# Fitting a minibinder to a four-helix bundle

How can a binder cover an oily strip of helices while accommodating the charges along its edges? That is the problem posed by this four-helix bundle protein from Duncaniella, where leucines and isoleucines lie beside acidic and basic side chains.

Target sequence: MQEKNEYVLSKQLLRSSASIGANITEGQYAQSGPDFHTKMSIAKKEAAESLYWIRLLMSSGLVPKERIADLHDDCEELVKMLVSICKTPYKRNFGTF

Starting 63-residue minibinder: MKKISVEEIDKINKELLKGIDKNSEKGKALKKSFKIEISAFKRLGLENSLEYLVVKSQKKFLD

Predicted structure:
């Protein structure tokens, strides 16, 4: 049984974390307020998924806690930041137009 | 065989990220996302991949 396979969980983390940045960046090029909100909402979902994979890596004992604790704290803060961004009333200009 | 250079990666990322205010909440969130992605690449032993070089460049522009 390969339940302790750090590689499998790290692949899931890579997929979800890459999607966070992609969606935030796409938000910079959003065509409308609803489009921007959609991109930030997706980024929030992917950040929450990333946090899940990190916590699973931590709780399973696959990675020493001291090697992953900063990653966990960064991801937890990122989730909070994206929650805040998604709750902010929407009044943005969209780039230089 | 053609290889993309670090200079080409930096040029693309500079243009892509040019309008992001790195001191804004969005800019700070983006930097954190790149930091997490970099850590995942390291856990997978993929520090020599093109994709790793790209995200390293992206984070640099938000530092």

All structures and binding outcomes here are computed, not measured. Each design is compared with the baseline, the best design so far. Mutations are always in the binder, whose second helix supplies most of the contacts.

## Design 1

Q: Is E to R at position 15, with R to K at position 43, predicted to improve on the baseline?

A: No, a step backward. In the first helix, R15 gains a backbone hydrogen bond with target Y29. In the second, K43 loses arginine's salt bridge to target E6 and its packing against V63. Either mutation could be responsible.

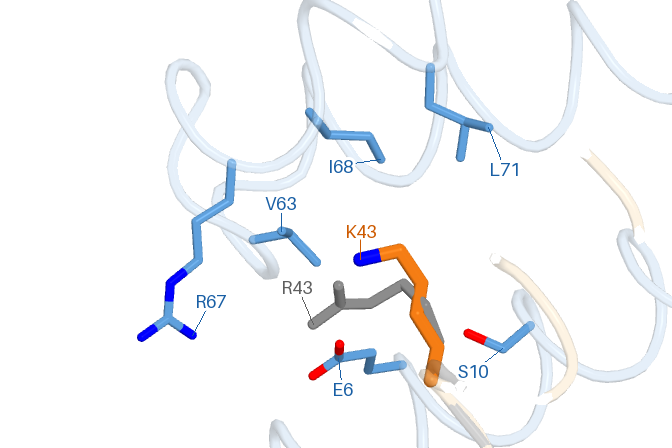
R to K at position 43 near target E6, V63 and R67, with the old side chain gray, the new one orange and target residues blue. The close-ups each come from a single predicted structure, whose polar contacts are dashed; only those that persist from model to model count as bonds in the text.

## Design 2

Q: L to I at position 30, with E to K at position 37: keep, cut or indifferent?

A: Cut; predicted binding worsens sharply. L30 originally rests against target G21 and I24, and E37 against A18. The new design has no reliable pose, so its contacts cannot explain the drop.

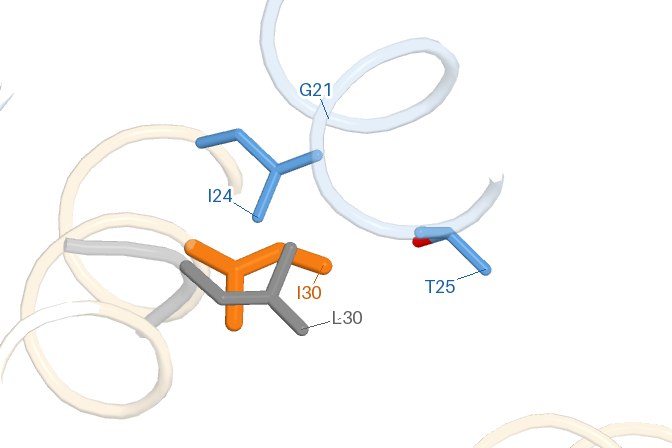
L to I at position 30, with target G21, I24 and T25.

## Design 3

Q: With A to K at position 29 and K to R at position 32, is the design expected to bind worse?

A: Yes, far worse. In the baseline, A29 sits against target M81, while K32 pairs with D74 and lies along E77, L78 and M81. Larger side chains may crowd this patch, but no trustworthy pose emerges to confirm that.

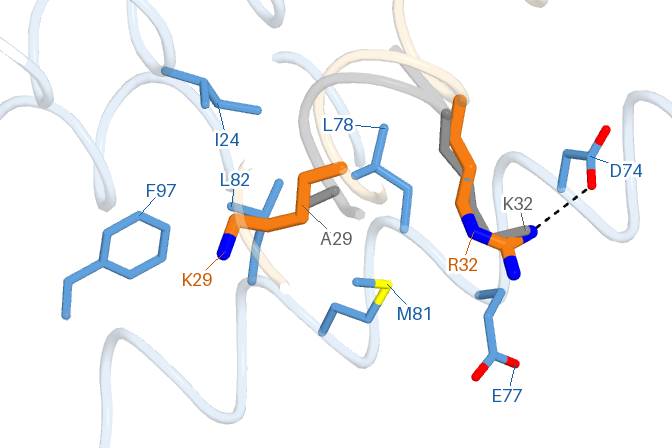
A to K at position 29 and K to R at position 32, near target D74, L78 and M81.

## Design 4

Q: Is predicted binding better after I to F at position 36, or not?

A: Not better; about unchanged. The ring retains isoleucine's contacts with target S17, L71, C75 and L78 and also reaches I20, S50 and I54. Neighbouring contacts shift, and binder K35 loses its salt bridge to target D74, so gains and losses may cancel.

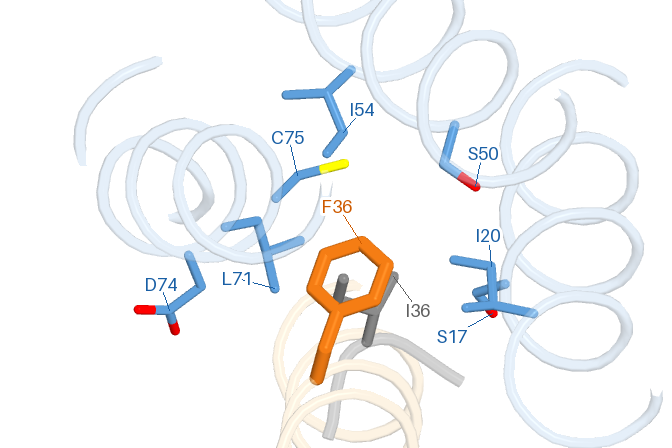
I to F at position 36, among target S17, I20, I54 and L71.

## Design 5

Q: Does L to A at position 30, with F to V at position 34, compromise predicted binding?

A: Yes, severely. A30 only grazes target I24, where leucine covers both G21 and I24. V34 loses phenylalanine's faint contact with target G21, and binder E25 loses its hydrogen bond to target S84. Reduced nonpolar packing is a plausible cause, though neither mutation is tested alone.

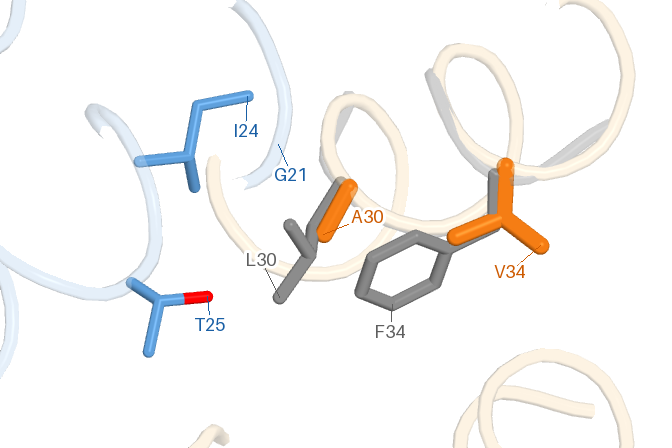
L to A at position 30 and F to V at position 34, near target G21 and I24.

## Design 6

Q: Where is E to K at position 37, with R to Q at position 43, predicted to land relative to the baseline?

A: Below it. K37 still lies against target A18, despite the reversed charge. Neutral Q43 gives up the salt bridge to target E6 and only brushes V63. Their effects cannot be separated.

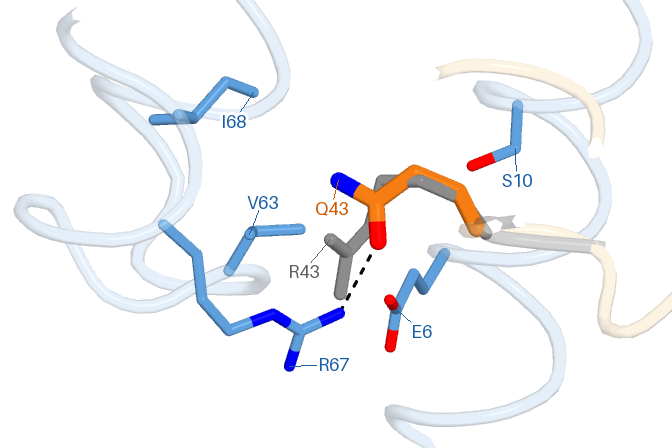
R to Q at position 43, near target E6, S10 and V63.

## Design 7

Q: Is K to T at position 26 predicted to be an improvement?

A: Yes, an improvement, and it becomes the baseline. Early in the second helix, K26 packs against target I24 and F36 and hydrogen-bonds to Q28. Threonine only skims target I24, F36 and I85. Contacts alone do not explain the gain; perhaps confining a long, charged side chain here carries a cost.

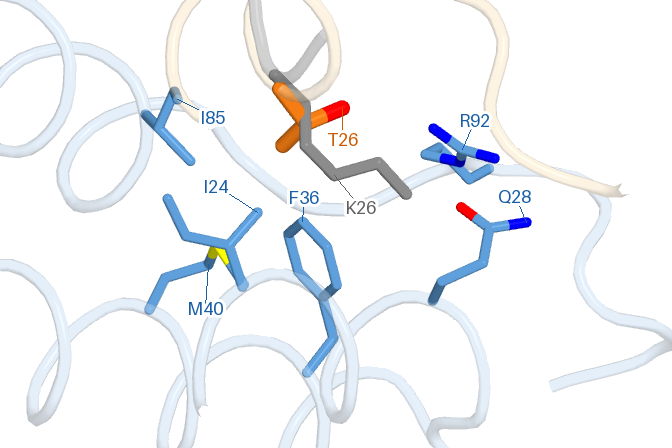
K to T at position 26, near target I24, Q28 and F36.

## Design 8

Q: What is the call on T to Y at position 26, with K to E at position 32?

A: Cut; modelled binding worsens. Y26 packs against target I24, F36 and M40 and hydrogen-bonds to the backbone of I24 and Q28. E32, however, replaces the salt bridge to target D74 with a close approach of two negative charges. That repulsion may outweigh the added contacts, although tyrosine could also be at fault.

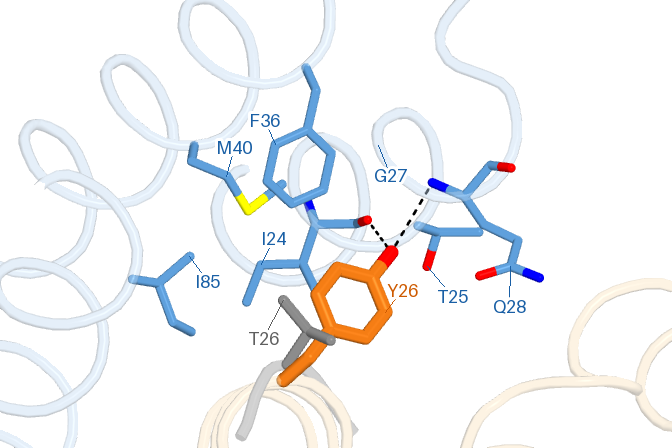
T to Y at position 26, near target I24, Q28, F36 and M40.

## Design 9

Q: Is T to K at position 26, with F to L at position 41, expected to bind worse?

A: No, about equally. K26 recovers its contacts with target I24, Q28 and F36, and L41 covers target L14 as phenylalanine does. Since lysine fares worse than threonine in Design 7, L41 might be compensating. The baseline stays.

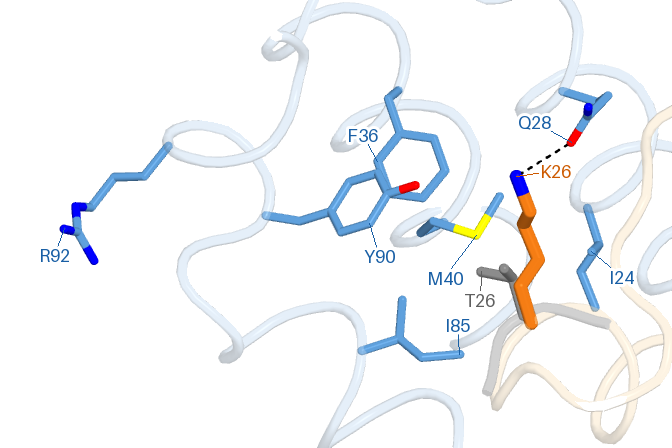
T to K at position 26, near target I24, Q28 and F36.

## Design 10

Q: Is computed binding better after F to R at position 41?

A: Not better; essentially unchanged. Arginine also lies against target L14, presumably using the nonpolar stretch of its side chain. This contact does not seem to need a ring.

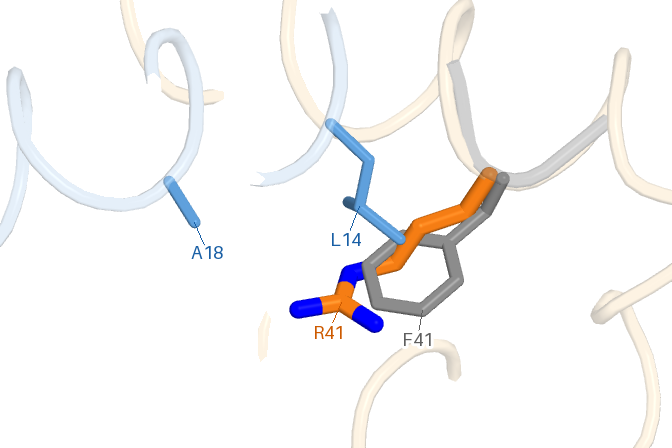
F to R at position 41, beside target L14 and A18.

## Design 11

Q: Does E to D at position 37 compromise predicted binding?

A: Yes, it does. Glutamate packs against target A18, whereas the shorter aspartate contacts S17 and hydrogen-bonds to it and to the A18 backbone. Those bonds may not repay the cost of stripping water from a carboxylate, and aspartate is also a poorer helix former.

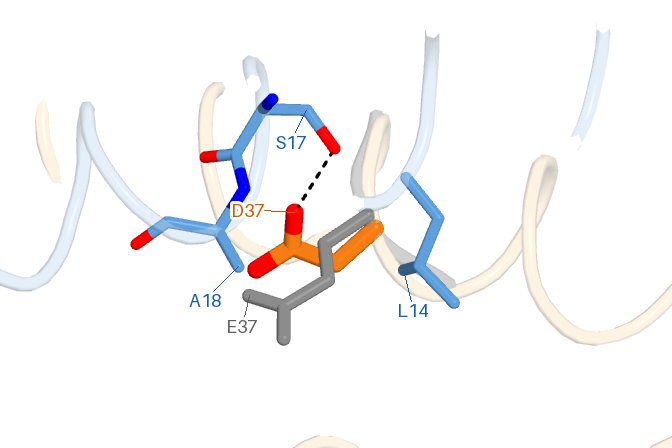
E to D at position 37, beside target S17 and A18.

## Design 12

Q: Where does the prediction place E to D at position 37, with R to N at position 43?

A: Below the baseline. D37 again hydrogen-bonds to target S17, while N43 loses the salt bridge to target E6 and the packing against V63. Aspartate is unfavorable alone, so asparagine's contribution is unclear.

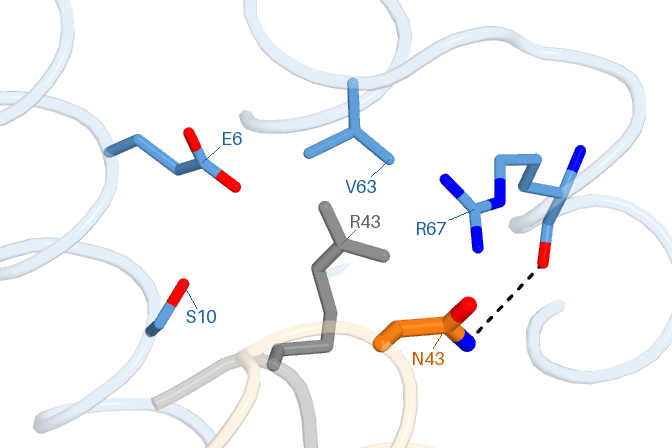
R to N at position 43, near target E6, V63 and R67.

## Design 13

Q: Is L to K at position 17 predicted to improve on the baseline?

A: No, a step backward. L17, in the first helix, only brushes target T25, and lysine makes no lasting contact. Yet neighbouring L16 loses its packing on target T25 and its backbone hydrogen bond with Y29, suggesting that L17 helps position this helix.

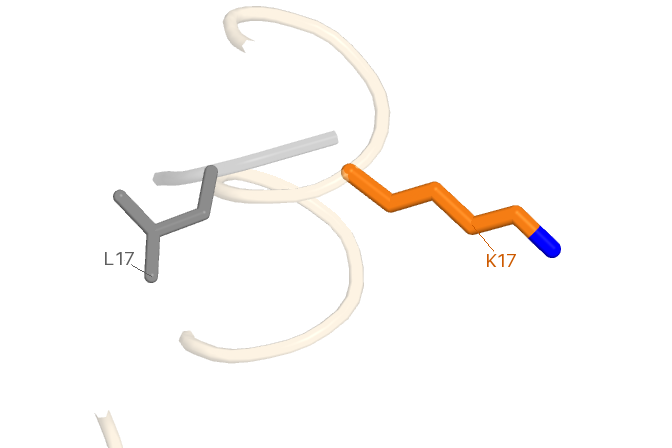
L to K at position 17, with the old binder overlaid on the new pose and no target residue close enough to draw.

## Design 14

Q: G to K at position 19: keep, cut or indifferent?

A: Indifferent; predicted binding is flat. This loop position trades a backbone hydrogen bond with target Q28 for packing against Y29, and binder K32 gains a salt bridge to target E77. The exchange appears roughly even, and glycine stays.

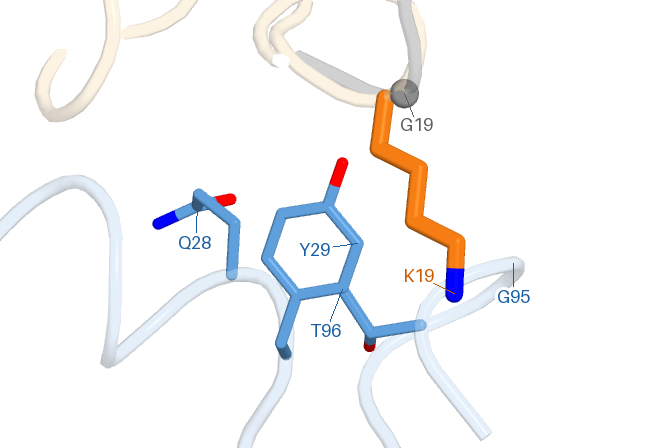
G to K at position 19, near target Q28 and Y29.

## Design 15

Q: With L to F at position 16 and E to D at position 37, is the design expected to bind worse?

A: Yes, worse. F16 keeps leucine's contact with target T25 but loses both the packing and the backbone hydrogen bond with Y29. D37 again bonds to target S17 and A18, and could account for the decline by itself.

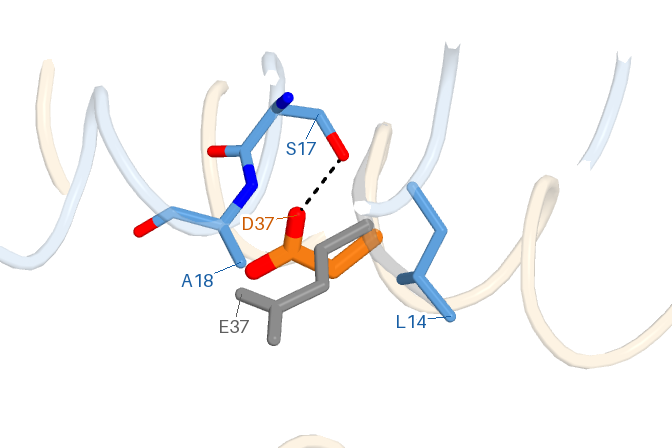
E to D at position 37, with target L14, S17 and A18.

## Design 16

Q: Is predicted binding better after K to L at position 32 and R to L at position 43, or not?

A: Better, yes, and both are carried forward. L32 gives up the salt bridge to target D74 and the contact with M81, but still packs against D74, E77 and L78. L43 loses the salt bridge to target E6, escapes the like charge of R67, and lightly touches L13, L57, V63 and L71. Leucine may suit these partly oily surroundings, but neither mutation can be credited alone.

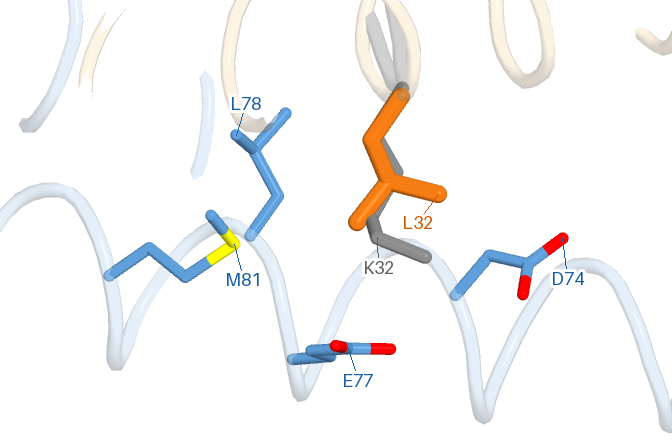
K to L at position 32, near target D74, E77, L78 and M81.

## What this target wants

The best design is Design 16, which carries T26, L32 and L43. It has a confidently modelled interface and is predicted to bind better than the starting design.

Final sequence: MKKISVEEIDKINKELLKGIDKNSETGKALKLSFKIEISAFKLLGLENSLEYLVVKSQKKFLD

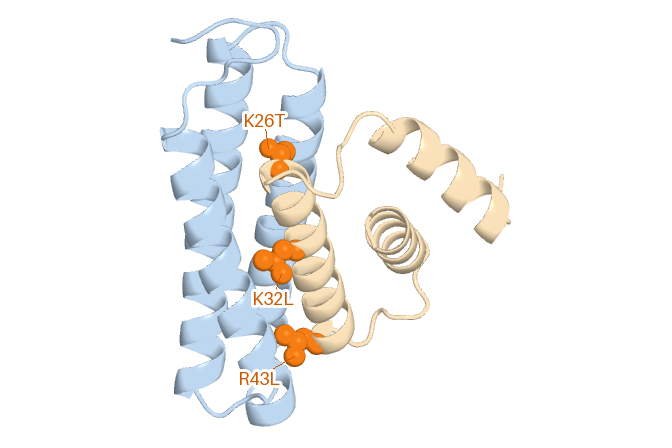
The final complex, with the target pale blue, the binder pale orange and side chains that differ from the start as orange spheres.

The predictions favor a largely nonpolar face on the binder's second helix: L30 against target G21 and I24, I or F at 36 against L71, C75 and L78, and A40 and L44 around L14. Position 41 tolerates F or R, and apparently L. In the first helix, L16 contacts target T25 and Y29, seemingly supported by L17. Binder E25 and K35 retain polar links to target S84 and D74.

They also favor threonine at 26, glutamate at 37, and leucines together at 32 and 43. They argue against aspartate at 37 and lysine at 17. Less certainly, because these come from paired mutations, avoid replacing L30, enlarging A29, placing an acid at 32, or using K, Q or N at 43. Extra hydrogen bonds alone do not ensure better predicted binding here.